# A helical minibinder against an Acidobacteriota ester cyclase

The surface covered by the binder was a largely hydrophobic patch of helices, loops and a little strand on an ester cyclase from unclassified Acidobacteriota. The binder, a 93-residue miniprotein, met it with helices 1 and 3. All structures and binding effects described here were computed rather than measured, and they may be mistaken.

Target sequence, possibly one domain of the protein: MSAMEVTRMNGENKALCRRVVDCINSRQLDEGAALHAPFYVYQGPGMQFRGPEGWRQLVTMYLNAFPDMVLQIDDVIAEGDKVALRFTAKGTHRGELAGINGTGRPVTVPCISVMRFANGKIIEEYEVFDNLGLFQSIGRMPALTAEV

Starting binder sequence: SAVRAYISRAAFLVIEILAVANRIMRSSGGEREGLEKALRKLLDELERAYALREEIYELIERDEGGEISESSARAHLDMVLNAVEYLLRKYRR

Folding the sequences together gives this model.
């Protein structure tokens, strides 16, 4: 593969990654799901989802809990058939998540996903974020007057 | 439902353990001793809850979960069990 083809592929993979984030932020989940291969696999903290419908289930779970969720892209780095996406998820805890009913608390969650691409589709995704920190944030009972 | 109750119970234990552990960091004397005893009790309960996880997955497969869709219930369970496993590794290794 020529250096020019590698550069073009990296640009295309970055654009697909940004398009998925845009689809989530604009609630275009049909379009976002179509960017994933039938054999797509997501691996997160204890969670695994498969295919475009699995991706939709994952996103819907978070949107039910955080209806105002917005993903802010912080870094996008492409190499080979992969893109590393560093982003920040922000929202207000309004719906049930992992056994905890909506608390009204805002959350800000730094995340990193590594995605693999083939034939213009996302085929794999490995995501990390601080799952315990999320539980601690949404599990606090008394509202803190100041977090110093 | 039994599934929802289990998930909520496990999440409660995770949150309490985190709170007690943070309090221990700022405590001394008799207060610390009492908190450490409470932590051990909570971890015992967490271990017992963790041991039941396979039965809960089986219930999800047999039942659609009432208040939560089957796929949603599994995702919520996976997420809470990830936290449970982390705490057990950290404190019960």
């Amino acid at each position: 593969m020529s250096a020019m083809e590698v550069t073009r592929m990296n640009g295309e993979n970055k654009a697909l990654c940004r398009r998925v984030v845009d689809c989530i932020n604009s609630r275009q989940l049909d379009e976002g799901a179509a960017l994933h291969a039938p054999f797509y696999v997501y691996q997160g903290p204890g969670m695994q989802f498969r295919g475009p419908e699995g991706w939709r289930q994952l996103v819907t779970m978070y949107l039910n809990a955080f209806p105002d969720m917005v993903l802010q892209i912080d870094d996008v780095i492409a190499e080979g058939d992969k893109v590393a996406l560093r982003f920040t998820a922000k929202g207000t805890h309004r719906g049930e998540l992992a056994g905890i009913n909506g608390t009204g608390r805002p959350v800000t969650v730094p995340c990193i996903s590594v995605m693999r691409f083939a034939n213009g589709k996302i085929i794999e995704e490995y995501e990390v974020f601080d799952n315990l920190g999320l539980f601690q944030s949404i599990g606090r009972m008394p509202a803190l007057t100041a977090e110093v | 439902s039994a599934v929802r109750a289990y998930i909520s119970r496990a999440a409660f234990l995770v949150i309490e353990i985190l709170a007690v552990a943070n309090r221990i960091m700022r405590s001394s004397g008799g207060e610390r001793e009492g908190l450490e005893k409470a932590l051990r009790k909570l971890l015992d309960e967490l271990e017992r809850a963790y041991a039941l996880r396979e039965e809960i997955y089986e219930l999800i497969e047999r039942d659609e979960g009432g208040e939560i869709s089957e796929s949603s219930a599994r995702a919520h369970l996976d997420m809470v069990l990830n936290a449970v496993e982390y705490l057990l590794r950290k404190y019960r290794r």

Each mutant was built from and compared with the working design, meaning the best design up to that point. At first this was the starting binder.

## Helix 3 beside the target strand, with helix 1 alongside

The first mutant combined D78I and N82D in helix 3, and its predicted affinity was greatly diminished. Binder D78 had rested against target M47 in the strand, while binder N82 had lain against target P45 and G46 and hydrogen-bonded to target N131. The mutant could not be placed reliably on the target. Aspartate lacks the hydrogen-bond donor of asparagine, which may have mattered, but the effects of the two substitutions could not be separated.

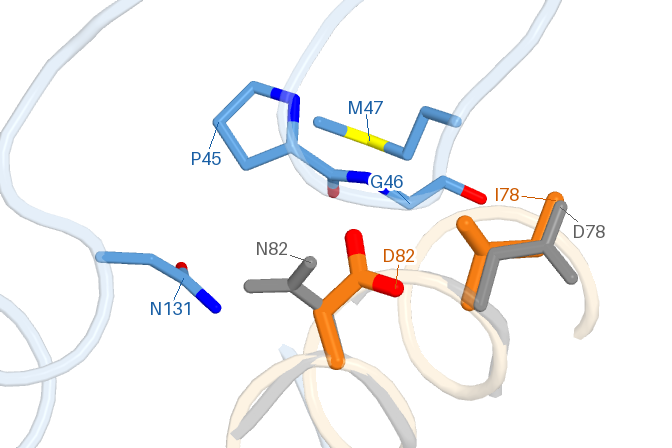
D78I and N82D laid onto the working design's pose near target P45, G46, M47 and N131, with old side chains gray, new ones orange and target residues blue. Each close-up shows one of several predicted models, with close polar atoms joined by dashes; the text counts only contacts that most of the models share.

For I15A in helix 1 together with D78L in helix 3, the computed verdict was strongly detrimental. Binder I15 had touched target I100 and G139. In the mutant the binder sat differently, with its A15 against target V114 and Y126 and its L78 lacking any consistent partner. Shortening the isoleucine may have removed a hydrophobic anchor, although D78L could also have been responsible.

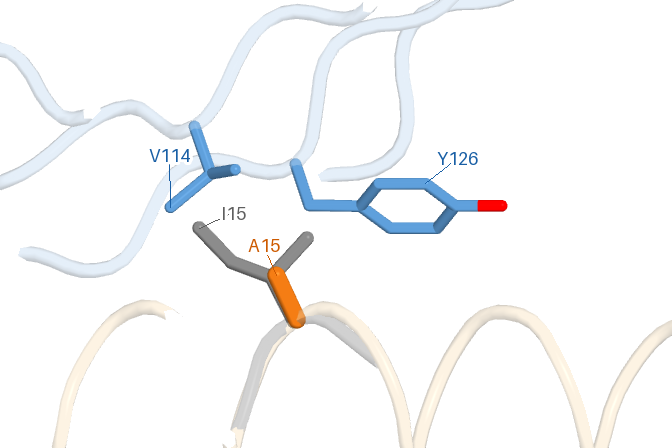
I15A near target V114 and Y126, with the working design laid onto the mutant's pose.

Incorporating R4E in helix 1 and D78N in helix 3 was predicted to reduce affinity sharply. Binder R4 had formed a salt bridge with target E96, and binder D78 had met target M47, but no dependable binding mode emerged for the mutant. A glutamate facing another glutamate would be expected to repel it. Whether the milder change to asparagine added to the loss remained unknown.

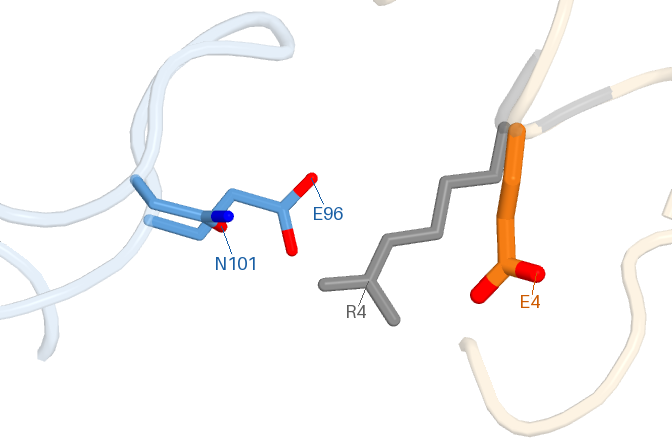
R4E laid onto the working design's pose near target E96 and N101.

With V14I alone, in helix 1, modelled affinity fell far below that of the working design. Both valine and isoleucine leaned on target F135, but the binder shifted in the mutant. This suggested a snug site where even one extra carbon could not fit without moving the helix.

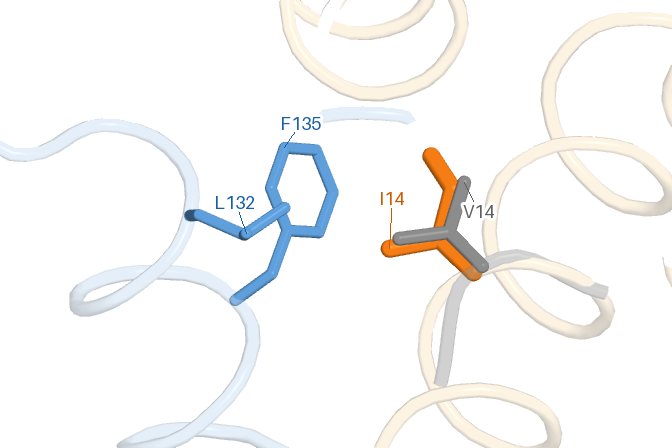
V14I near target L132 and F135.

The single helix 3 substitution D78V was judged detrimental to predicted binding. The valine touched target G46 instead of M47. Binder M79 exchanged target L134 for F129, binder V80 picked up target A98, and binder N82 lost its hydrogen bond to target N131. A branched, nonpolar residue here seemed to disturb the neighbouring contacts. Every mutant that replaced D78 had fared worse, though only this one isolated the position.

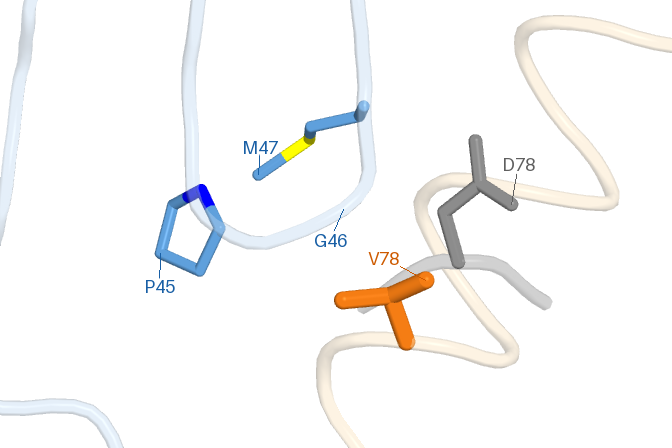
D78V near target P45, G46 and M47.

## The hydrophobic target helix and the charged rim

Introducing V14I in helix 1 with L87F in helix 3 was expected to weaken binding severely. Binder V14 and L87 had covered target F135 and L132 respectively, and the mutant found no convincing placement. Because V14I had already caused a large drop alone, the result said little about phenylalanine at binder position 87.

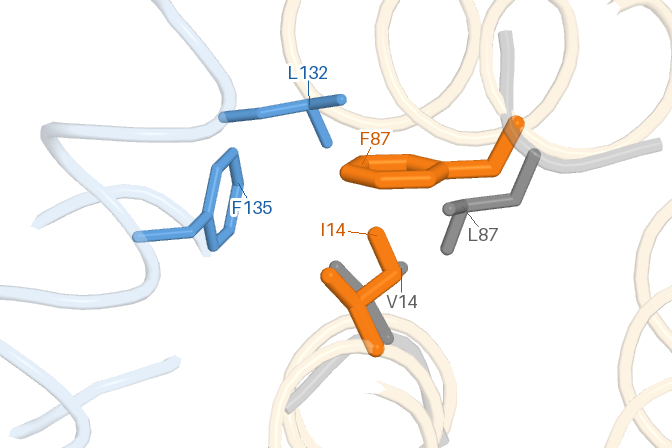
V14I and L87F laid onto the working design's pose near target L132 and F135.

After R4Y in helix 1, predicted affinity was much diminished. The arginine had paired with E96 in a target loop, whereas with tyrosine the binder's position became uncertain. An uncharged ring cannot form that salt bridge. Together with the R4E double mutant, this pointed to a need for positive charge at binder position 4.

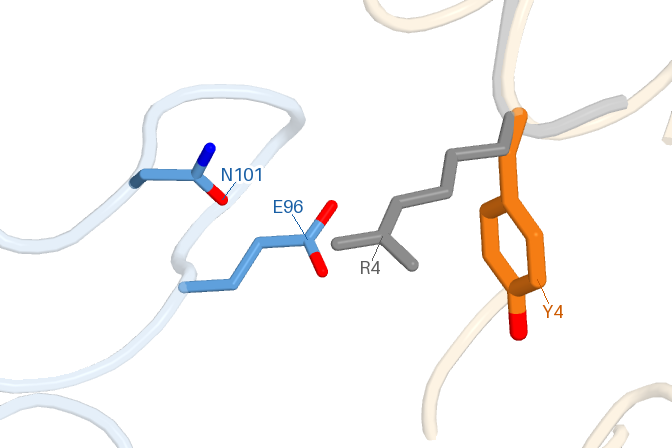
R4Y laid onto the working design's pose near target E96 and N101.

The computed verdict on L87I, late in helix 3, was inconsequential. Isoleucine lay against target L132 just as leucine had, so this contact apparently accepted either branching pattern in an aliphatic side chain of the same size. The starting binder remained the working design.

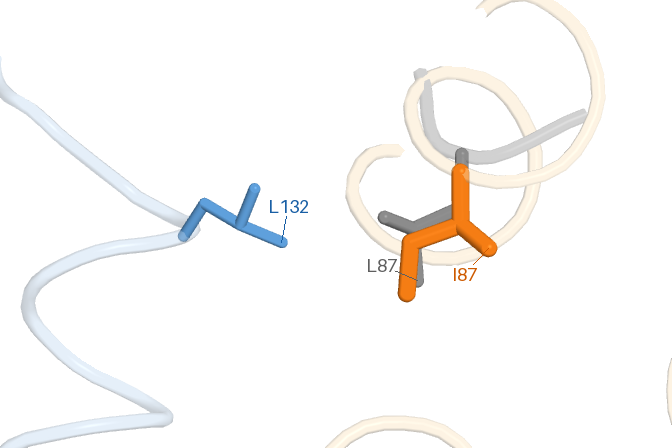
L87I near target L132.

Incorporating F12R and N22E, both in helix 1, was predicted to boost affinity. Neither original residue had kept a consistent contact with the target. The new E22 formed a salt bridge with target R140, the new R12 only grazed target I100, and binder I15 gained a contact with target F135. The added charge pair seemed the likelier explanation, but neither substitution was tested alone. Both were carried into the working design.

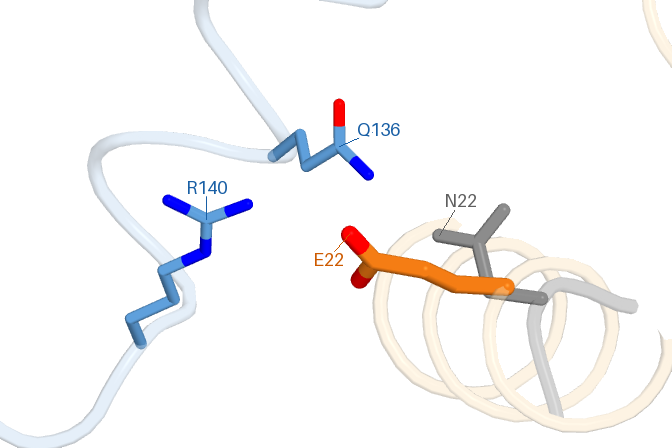
N22E near target Q136 and R140.

## The target loop from L97 to I100

With H76Y in helix 3, predicted affinity was essentially retained. The histidine had nestled against target M61, L97 and A98 and hydrogen-bonded to the backbone of A98. Tyrosine still touched target M61 and A98 but lost the L97 contact and the hydrogen bond. Either these contributed little or the larger ring compensated. The working design kept H76.

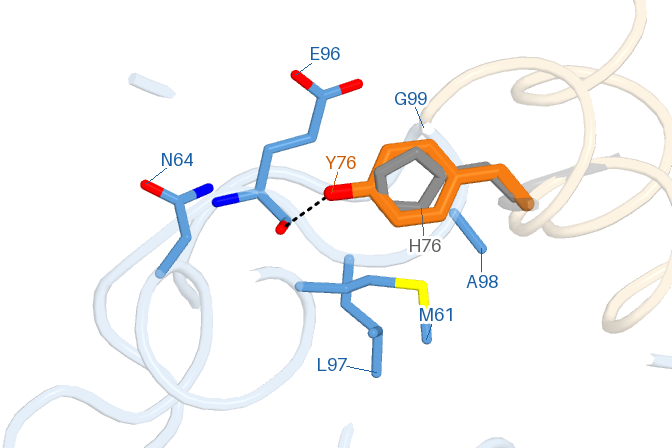
H76Y near target M61, N64, E96, L97, A98 and G99.

The mutant pairing A11I in helix 1 with L87M in helix 3 was rated highly detrimental to modelled binding. Binder A11 had sat against target I100 and F135, and binder L87 against target L132, but the mutant gave no trustworthy complex. Isoleucine may have been too bulky for the space that alanine filled, although a contribution from the methionine could not be excluded.

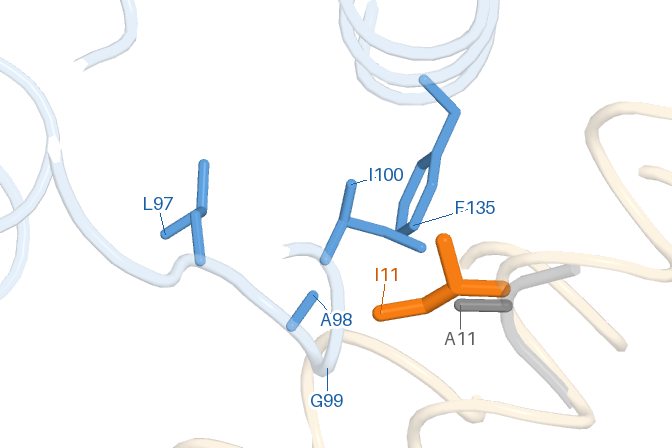
A11I laid onto the working design's pose near target L97, A98, G99, I100 and F135.

Introducing S8A in helix 1 was not expected to alter affinity appreciably. Serine had both touched target G99 and hydrogen-bonded to its backbone, while alanine kept only the packing. The hydroxyl therefore appeared dispensable, perhaps because water could satisfy the loop backbone equally well. The substitution was not adopted.

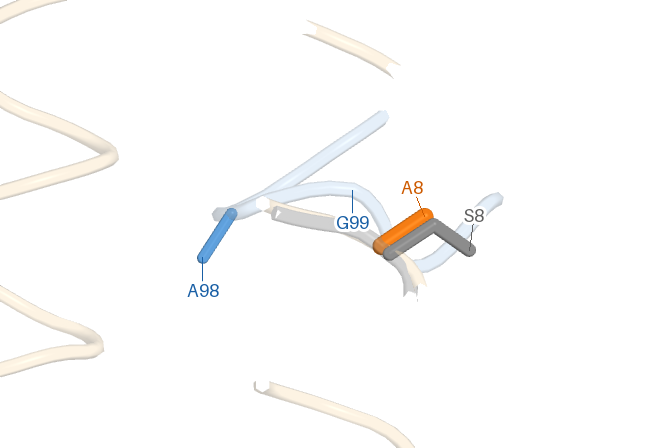
S8A near target A98 and G99.

## The two ends of helix 3

With Y86L, late in helix 3, predicted affinity improved over the working design. Leucine met target L132 as tyrosine had, and binder L18 in helix 1 gained a contact with target F135. The smaller, aliphatic side chain may have let the binder settle more closely onto this hydrophobic target helix. Y86L joined F12R and N22E in the working design.

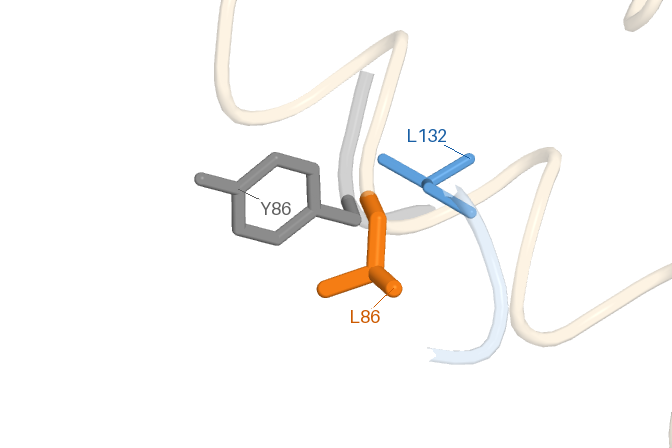
Y86L near target L132.

S71D, early in helix 3, was judged inconsequential for computed binding. Serine had hydrogen-bonded to target Q57, whereas aspartate only brushed it. Such a peripheral hydrogen bond probably added little, and the working design kept S71.

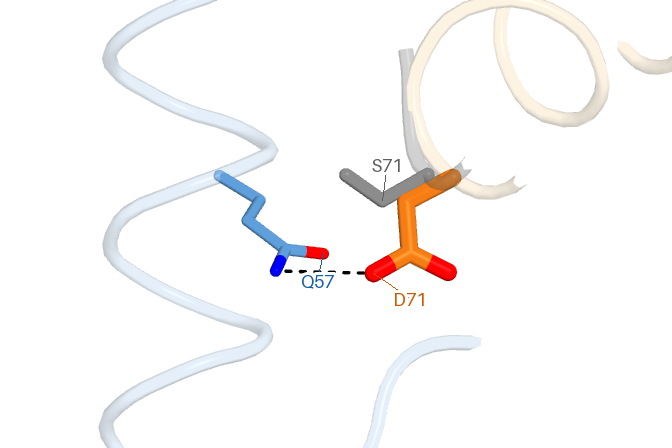
S71D near target Q57.

Incorporating L86M in helix 3 was predicted to leave affinity about the same. Methionine preserved the contact with target L132. Since it matched leucine, which had outperformed tyrosine, the site seemed to prefer a medium-sized nonpolar chain to a phenol ring. Leucine stayed.

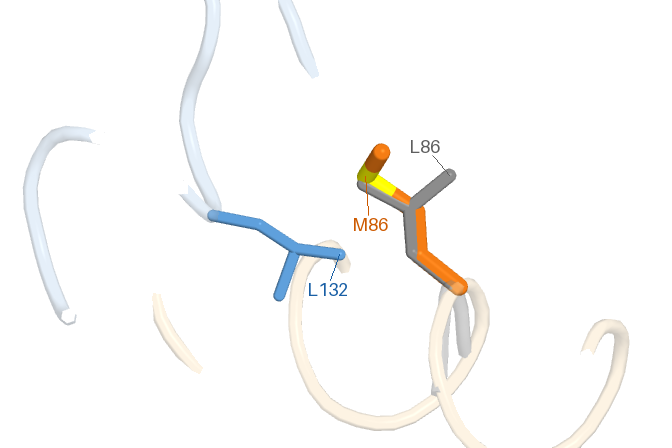
L86M near target L132.

## The whole interface

The best design overall carried F12R, N22E and Y86L. It was predicted to bind far better than the starting binder, and its interface was modelled with confidence.

Final binder sequence: SAVRAYISRAARLVIEILAVAERIMRSSGGEREGLEKALRKLLDELERAYALREEIYELIERDEGGEISESSARAHLDMVLNAVELLLRKYRR

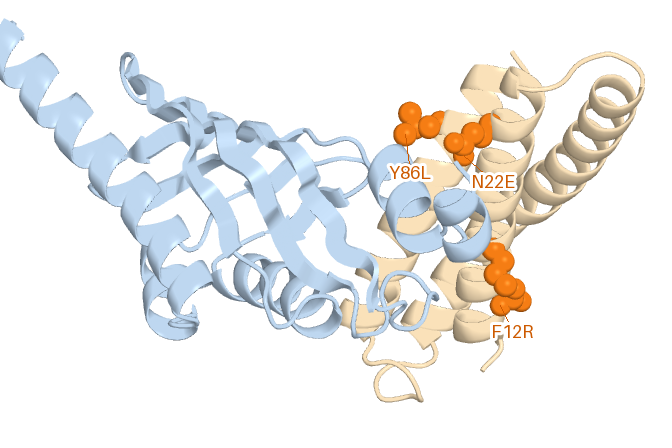
The final complex, with the target pale blue, the binder pale orange and the side chains changed by F12R, N22E and Y86L as orange spheres.

The predictions favored a closely fitted hydrophobic centre. Binder V14, L18, M79, V80 and A83 surrounded target F135, while binder A11 and I15 covered target I100. Against target L132, leucine or methionine suited binder position 86, and leucine or isoleucine suited position 87. At the rim, the predictions favored complementary charges, with binder R4 facing target E96 and, on the evidence of a double mutant, binder E22 facing target R140. They also favored keeping binder D78 against target M47, probably along with the hydrogen bond from binder N82 to target N131. The hydrogen bonds from binder S8, S71 and H76 each appeared dispensable.

The changes to avoid in the binder were removing the positive charge at position 4, enlarging V14 and replacing D78. Enlarging A11, shortening I15 and making position 82 acidic also looked risky, although each was seen only alongside another substitution.